The target is a bacterial protein containing a DUF6970 domain. Its binding site is made mostly of loops, which offer a mix of hydrophobic side chains, charged groups and exposed backbone. The binder is a nanobody.

Target sequence: MYRLGILVFFLLLAGCSSGTQSENPKWVDRMIHQFESEPVGNPPQSIWRYEYQGQIVYYVPPQCCDQFSSLYDAGGDVICAPDGGLTGSGDGRCKDFISQRTAETLIWEDPGTR

Starting nanobody: QVQLQESGGGLVQPGGSLRLSCAASGSISNAYGVGWYRQAPGKQREPVAISVGDDHIEYAEPVKGRFTISRDNAQNKVYLQMNSLKPEDTAVYYCWLKLRGSPIGSWGQGTQVTVSS

Predicted complex (target, then binder):
């Protein structure tokens, strides 16, 4: 008499159908490739994802020498500069971004070696 | 890669005026930011006038009220009107451009401005 109940392990194997998931919008992947093709930034570039005002947004921190940051909507359009600039206070269009952003996720960080 | 070329620099007496022009090799209609930086001998490049978004303009304190940034999207040009020039304005002036969808700005080659009596 043999026990057929050992099949629980089969469920783990059935999860391999079309397991590829869309993770980044294509424009984000293009931005990563562009960064990788250019000299390392100062500081090294990074891309962060947040929820803000009920939307997914992408943040790129400011580069040196008083440049502005960029906050992108999910479609890749610039919403505002949350910070950076001469005063460090950005462009004034999203003053509440730092206090209201949630779900912080690092999307990509330049390793700084090339 | 958009290329930028400055022009309009030169030698001018204190109190004089110059208008710098920056020609872009492609459309600037989709620009998020345009600006002017300067570098005096032995100093770091510093911002002079920066315009980002639709209506946000910042001027460095030493140039407020004397310099005006503007642009012409139809001709793909950025301008810096420089009035009441002073010897401390002597520097190489660089145009800066950031297109929407590009996180890195582009720099021009620079144009020399010399203010001396």
């Amino acid at each position: 008499m043999y026990r057929l109940g050992i099949l629980v392990f089969f469920l783990l194997l059935a999860g391999c159908s079309s397991g590829t998931q869309s993770e980044n919008p294509k424009w984000v992947d293009r931005m990563i490739h562009q960064f990788e093709s250019e000299p390392v930034g100062n500081p090294p570039q990074s891309i962060w994802r947040y929820e803000y005002q009920g939307q997914i947004v992408y943040y790129v921190p400011p580069q040196c020498c008083d440049q502005f940051s960029s906050l992108y909507d999910a479609g890749g359009d610039v919403i505002c500069a949350p910070d950076g600039g001469l005063t460090g206070s950005g462009d004034g269009r999203c003053k509440d971004f730092i206090s209201q952003r949630t779900a912080e996720t690092l999307i990509w960080e330049d390793p700084g070696t090339r | 890669q958009v290329q930028l070329q400055e022009s309009g620099g030169g030698l001018v007496q204190p109190g004089g005026s110059l208008r710098l022009s920056c020609a872009a090799s492609g459309s600037i209609s989709n620009a998020y930011g345009v600006g002017w930086y300067r570098q005096a001998p032995g100093k770091q490049r510093e911002p002079v006038a920066i315009s980002v978004g639709d209506d946000h303009i910042e001027y460095a304190e030493p140039v407020k009220g004397r310099f005006t940034i503007s642009r012409d999207n139809a001709q793909n040009k950025v301008y810096l009107q420089m009035n009441s020039l002073k010897p401390e304005d002597t520097a190489v002036y660089y145009c800066w451009l950031k297109l929407r969808g590009s996180p890195i700005g582009s720099w021009g080659q620079g144009t020399q401005v010399t203010v001396s009596s």

Numbering runs sequentially along each chain, with no antibody scheme. All structures and binding effects here are computed rather than measured, so they may be mistaken.

At the start, the nanobody's CDR2 loop gathers I50, V52, H56 and E58 around target F68. In CDR1, Y32 rests against target V78, while framework residue P47 meets target D66. Each round changes the best design so far, called the parent.

## Round 1: K98→Y

What happens when a CDR3 lysine becomes tyrosine? K98→Y is predicted to diminish binding. The lysine has no stable partner on the target, and the variant cannot be placed reliably, so the contacts leave this result unexplained.

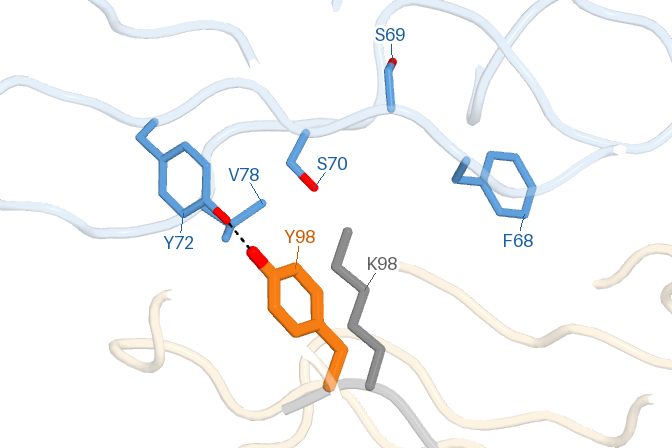
K98→Y near target F68, S70 and Y72, with the old side chain in gray, the new one in orange and target residues in blue. Only one of the repeated predictions is pictured each time, with dashes for its possible hydrogen bonds; some don't hold up in repeat predictions, and the text doesn't count them.

## Round 2: R100→P

How does proline fare further along CDR3? R100→P ranks worse. The arginine only grazes target V78, yet without it the binding mode becomes uncertain. Proline restricts the backbone, which may distort the loop.

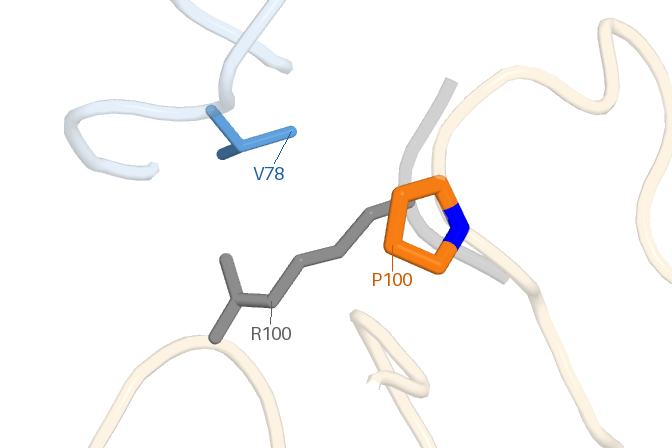
R100→P beside target V78, with the variant laid onto the parent's pose.

## Round 3: Y32→N and V34→M

What does a pair of CDR1 changes do? Y32→N with V34→M is expected to reduce affinity. Besides touching target V78, the tyrosine hydrogen-bonds to target D91 and the backbone of target A81, while binder V34 makes no lasting contact. No convincing complex emerges. Asparagine is probably too short to stand in for tyrosine, though the methionine could also contribute.

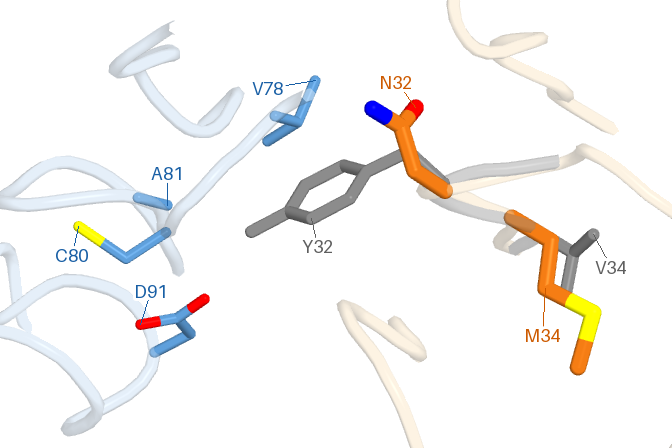
Y32→N and V34→M on the parent's pose, near target V78, A81 and D91.

## Round 4: V52→F

Does a larger hydrophobic residue suit CDR2? With V52→F, the design ranks worse. Valine already sits against target F68, and the variant has no dependable placement. Aromatic rings can stack, but here the extra bulk may crowd the site.

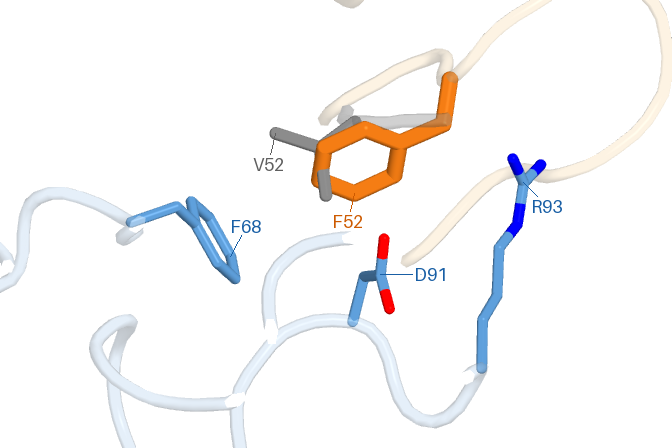
V52→F with target F68, D91 and R93.

## Round 5: P103→L and I104→V

What comes of swapping hydrophobic residues in CDR3? P103→L with I104→V ranks about the same, so the parent stays. Where proline brushes target M31 and Y72, leucine lies against target W27, R30 and M31, and its backbone hydrogen-bonds to target Y72. Valine reaches target Q34 and F35, whereas isoleucine had no regular partner. Added contact alone evidently need not raise predicted affinity.

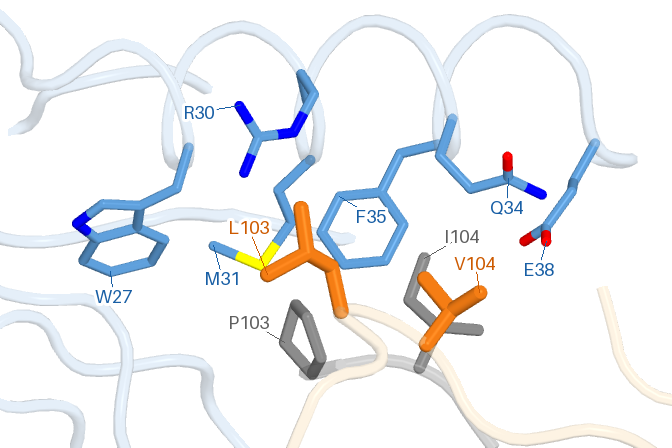
P103→L and I104→V near target W27, R30, M31, Q34 and F35, with the parent laid onto the new pose.

## Round 6: E58→G

What if a CDR2 glutamate loses its side chain? E58→G is predicted to diminish binding. Glutamate touches target F68 and L86 and hydrogen-bonds to the latter's backbone. Glycine has no side chain to do this work, which may be why the modelled complex becomes unreliable.

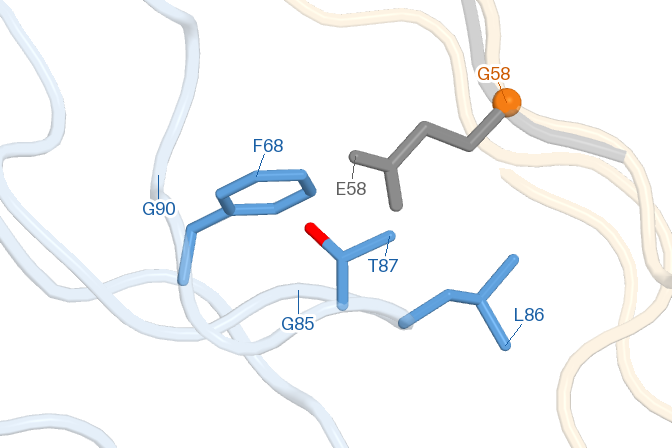
E58→G on the parent's pose, near target F68, L86 and T87.

## Round 7: D54→W and H56→V

How does a more hydrophobic CDR2 perform? Together, D54→W and H56→V rank worse. The aspartate forms a salt bridge with target R93, and the histidine leans on target F68 and D91. The variant finds no clear fit. Losing the charge pair is a plausible cause, but the changes cannot be separated.

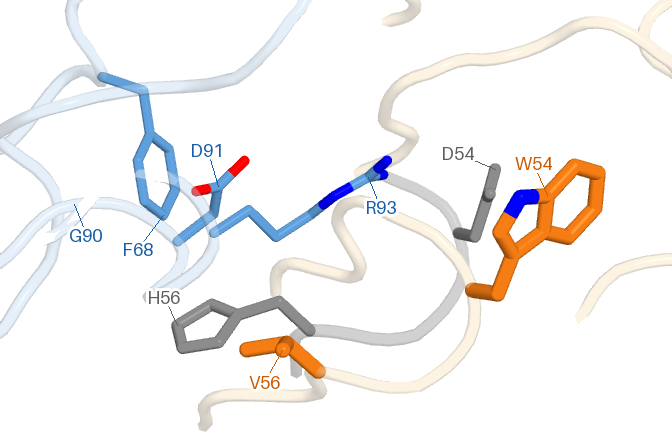
D54→W and H56→V with target F68, D91 and R93.

## Round 8: K98→Q and I104→L

What do glutamine and leucine bring to CDR3? K98→Q with I104→L is predicted to boost binding greatly, and this design becomes the parent. Neither old residue held a steady contact. Now glutamine lies against target F68 and hydrogen-bonds to its backbone, a job well suited to a neutral amide, while leucine meets target Q63.

The nanobody also shifts. Its Y32 gives up the bond to target D91, settles against target F68 and S70, and hydrogen-bonds to that serine. Binder D54 loses its salt bridge, and binder H56 leaves target F68. The gain may come from this whole rearrangement, and neither change can be credited alone.

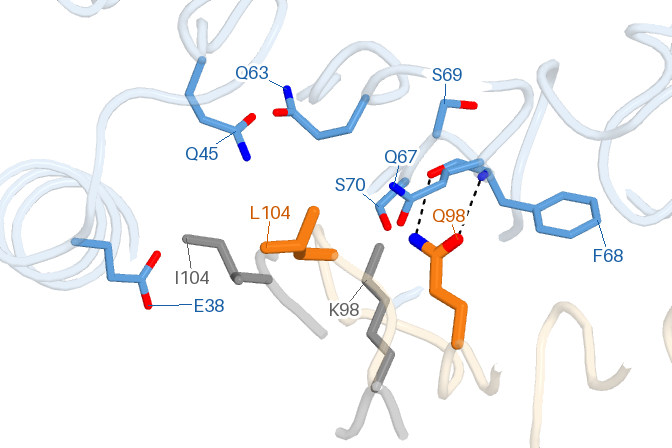
K98→Q and I104→L with target Q63, Q67, F68 and S70.

## Round 9: G105→A

Does an added methyl group matter in CDR3? G105→A ranks far worse than the new parent. The glycine backbone hydrogen-bonds to target Q67, whereas alanine keeps no stable contact. Binder Y32 also loses target S70, and binder G101 loses its bond to target Y72. The loop may need glycine's small size or flexibility to lie in place.

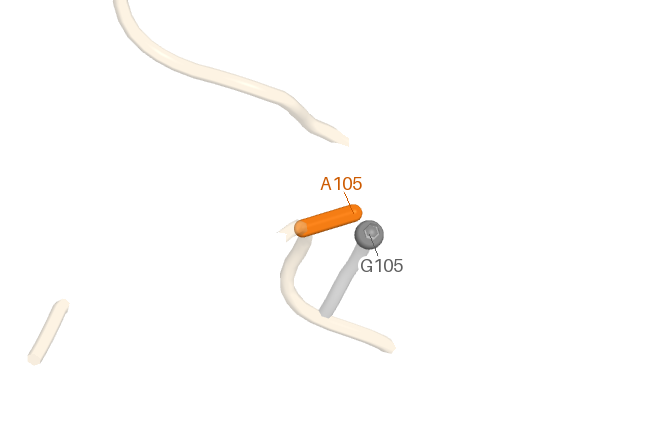
G105→A, with the parent laid onto the new pose and no target residue close enough to draw.

## Round 10: D55→T

What follows when a CDR2 aspartate becomes threonine? D55→T is expected to reduce affinity sharply. The aspartate has no consistent target partner, and threonine only skims target R93. Yet the nanobody moves, and its Y32 leaves target F68 and S70 for its earlier bonds to target A81 and D91. The local contacts do not explain that move.

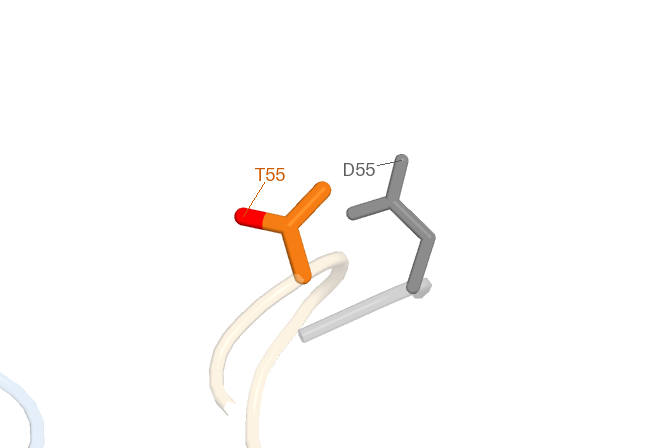
D55→T, with the parent laid onto the new pose and no target residue within drawing range.

## Round 11: Y59→F and G105→T

How do phenylalanine in CDR2 and threonine in CDR3 combine? Y59→F with G105→T ranks far worse. Either ring at binder position 59 only brushes target L86. At 105, the backbone bond switches from target Q67 to Q34, and in the shifted complex binder Y32 loses target F68 and S70. This echoes round 9, again suggesting a need for glycine.

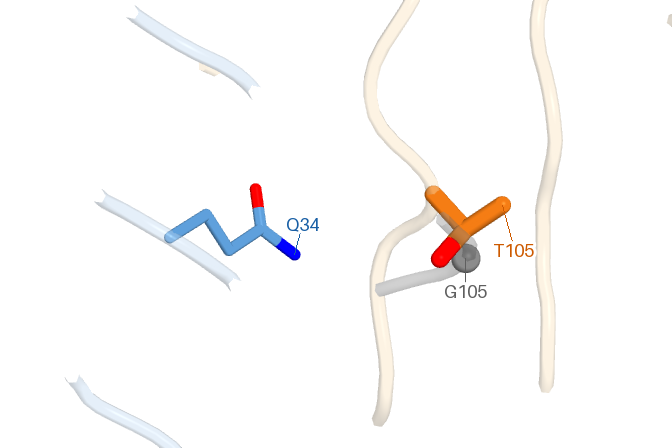
G105→T beside target Q34, with the parent laid onto the new pose.

## Round 12: E58→S and R100→F

What if two charged residues turn neutral? E58→S with R100→F is predicted to diminish binding severely. In the parent, glutamate hydrogen-bonds to target T87 and the backbone of target L86. Arginine rests on target V78 and bonds to the backbone of target I79, despite the like charge of target R93 nearby. The variant has no trustworthy placement, perhaps because serine lacks the reach and phenylalanine the polar groups for those bonds.

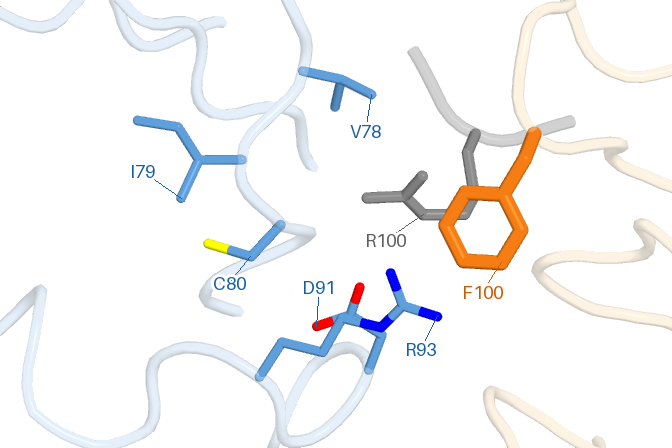
R100→F on the parent's pose, near target V78, I79 and R93.

## Round 13: Q98→M and G101→P

How does CDR3 respond to methionine and proline? The design with Q98→M and G101→P ranks far worse, and its position on the target is uncertain. Methionine cannot reproduce glutamine's hydrogen bond to the backbone of target F68. Proline, rigid and lacking a backbone NH, may disrupt the bond that glycine makes to target Y72. Either could be responsible.

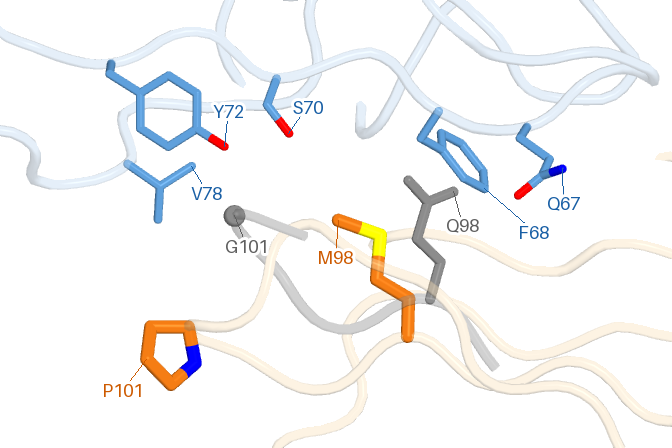
Q98→M and G101→P on the parent's pose, near target F68, S70 and Y72.

## Round 14: I50→T and G101→L

What about threonine in CDR2 with leucine in CDR3? I50→T with G101→L is expected to reduce affinity substantially. Binder position 50 stays in faint contact with target F68. Leucine nestles against target W27, Y72 and G76, but glycine's backbone bond to that tyrosine is gone, and binder Y32 leaves target F68 and S70. The new hydrophobic contact apparently does not compensate.

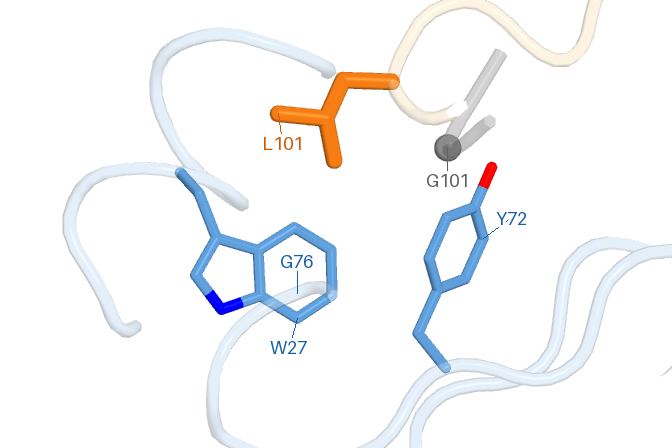
G101→L near target W27, Y72 and G76, with the parent laid onto the new pose.

## Round 15: G101→S

Does a small polar side chain suit the same position? G101→S ranks far worse. The backbone bond to target Y72 gives way to a glancing contact with target D77, the nanobody shifts, and its Y32 again loses target F68 and S70. Since this change comes alone, it suggests that even a small side chain here upsets the loop's fit.

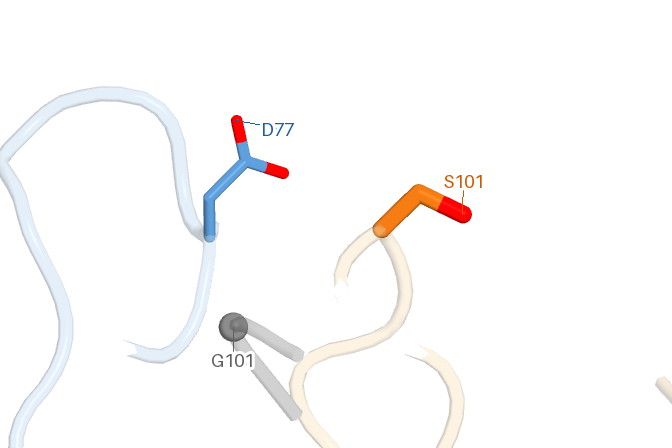
G101→S beside target D77, with the parent laid onto the new pose.

## Round 16: Y59→W and G101→D

What do a larger ring and a new acid do together? Y59→W with G101→D is predicted to diminish binding markedly. Tryptophan, like tyrosine, hardly engages target L86. Aspartate behaves much as serine did, losing the bond to target Y72 and grazing target D77 as the complex rearranges. The missing glycine is the likelier cause.

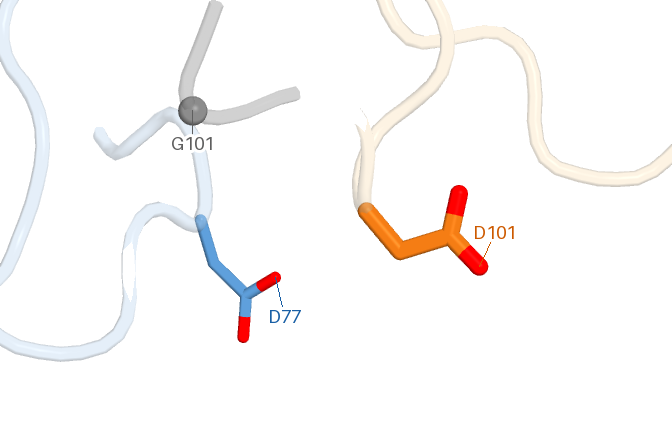
G101→D beside target D77, with the parent laid onto the new pose.

## Round 17: H56→R

What happens when a CDR2 histidine becomes arginine? H56→R is expected to enhance affinity greatly, and it is carried forward. Histidine has no lasting contact in the parent, while arginine hydrogen-bonds to the backbone of target G90. Its long side chain, tipped with hydrogen-bond donors, probably spans a gap that histidine cannot. Elsewhere, binder Q44 gains contact with target C65, and binder W96 bonds to target Q67.

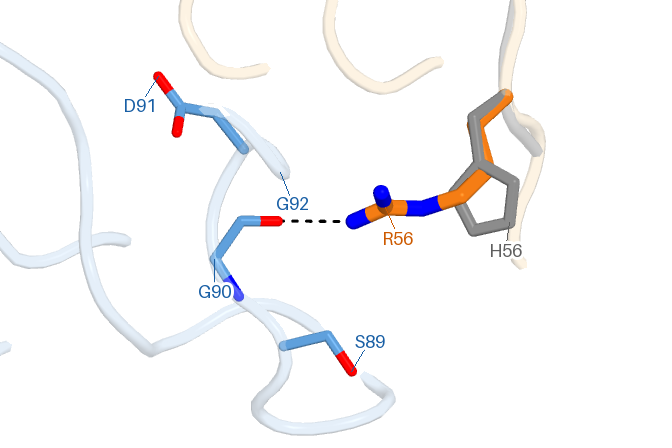
H56→R with target S89, G90, D91 and G92.

## Round 18: V52→I and R56→F

How do isoleucine and phenylalanine fare in CDR2? V52→I with R56→F ranks far worse. Isoleucine keeps valine's contact with target F68 and adds a backbone bond to target R93. Phenylalanine lies against target F68 and D91 but loses arginine's bond to target G90. The nanobody shifts and its Y32 leaves target F68 and S70, losses that seem to outweigh the new contacts.

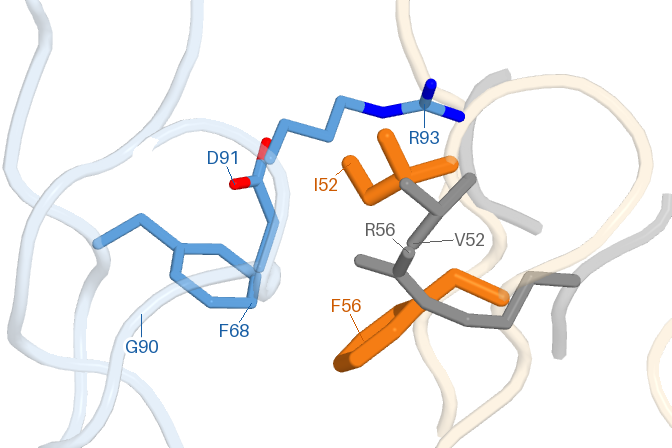
V52→I and R56→F near target F68, G90, D91 and R93, with the parent laid onto the new pose.

## What the target wants

The best design comes from round 17. It carries H56→R, K98→Q and I104→L, ranks far better than the start, and has a confidently predicted interface.

Final nanobody: QVQLQESGGGLVQPGGSLRLSCAASGSISNAYGVGWYRQAPGKQREPVAISVGDDRIEYAEPVKGRFTISRDNAQNKVYLQMNSLKPEDTAVYYCWLQLRGSPLGSWGQGTQVTVSS

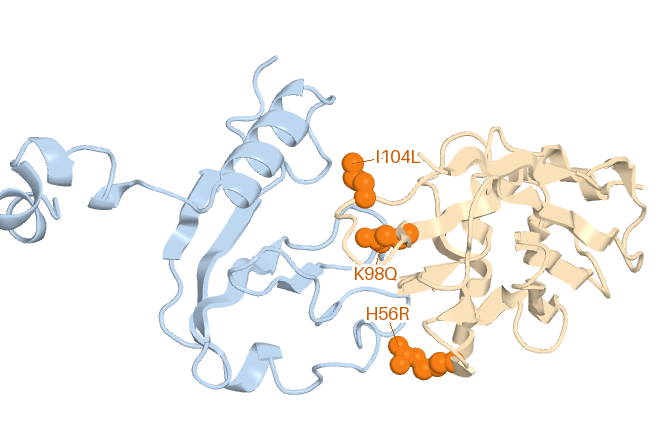
The final complex, with the target in pale blue, the binder in pale orange and side chains that differ from the start as orange spheres.

The predictions favor a binder that surrounds target F68, here with Y32, V52, W96 and Q98. Tyrosine suits binder position 32, offering both a ring and a hydrogen bond to target S70. Many of the large predicted losses coincide with losing that bond.

Around this center, they favor polar side chains long enough to reach the target's backbone: binder R56 to target G90, binder E58 to target L86, binder Q98 to target F68 and binder R100 to target I79. In CDR3, glycines at 101 and 105 bond through their own backbone to target Y72 and Q67, while the nonpolar P103 and L104 meet target F35 and Q63. Framework residues Y37, Q44 and P47 cover the target loop from C64 to D66.

The predictions argue against replacing either glycine, putting an aromatic ring at binder position 52, shortening binder E58, or trading hydrogen bonds for hydrophobic bulk. They also favor keeping binder D55, even though it has no steady contact with the target.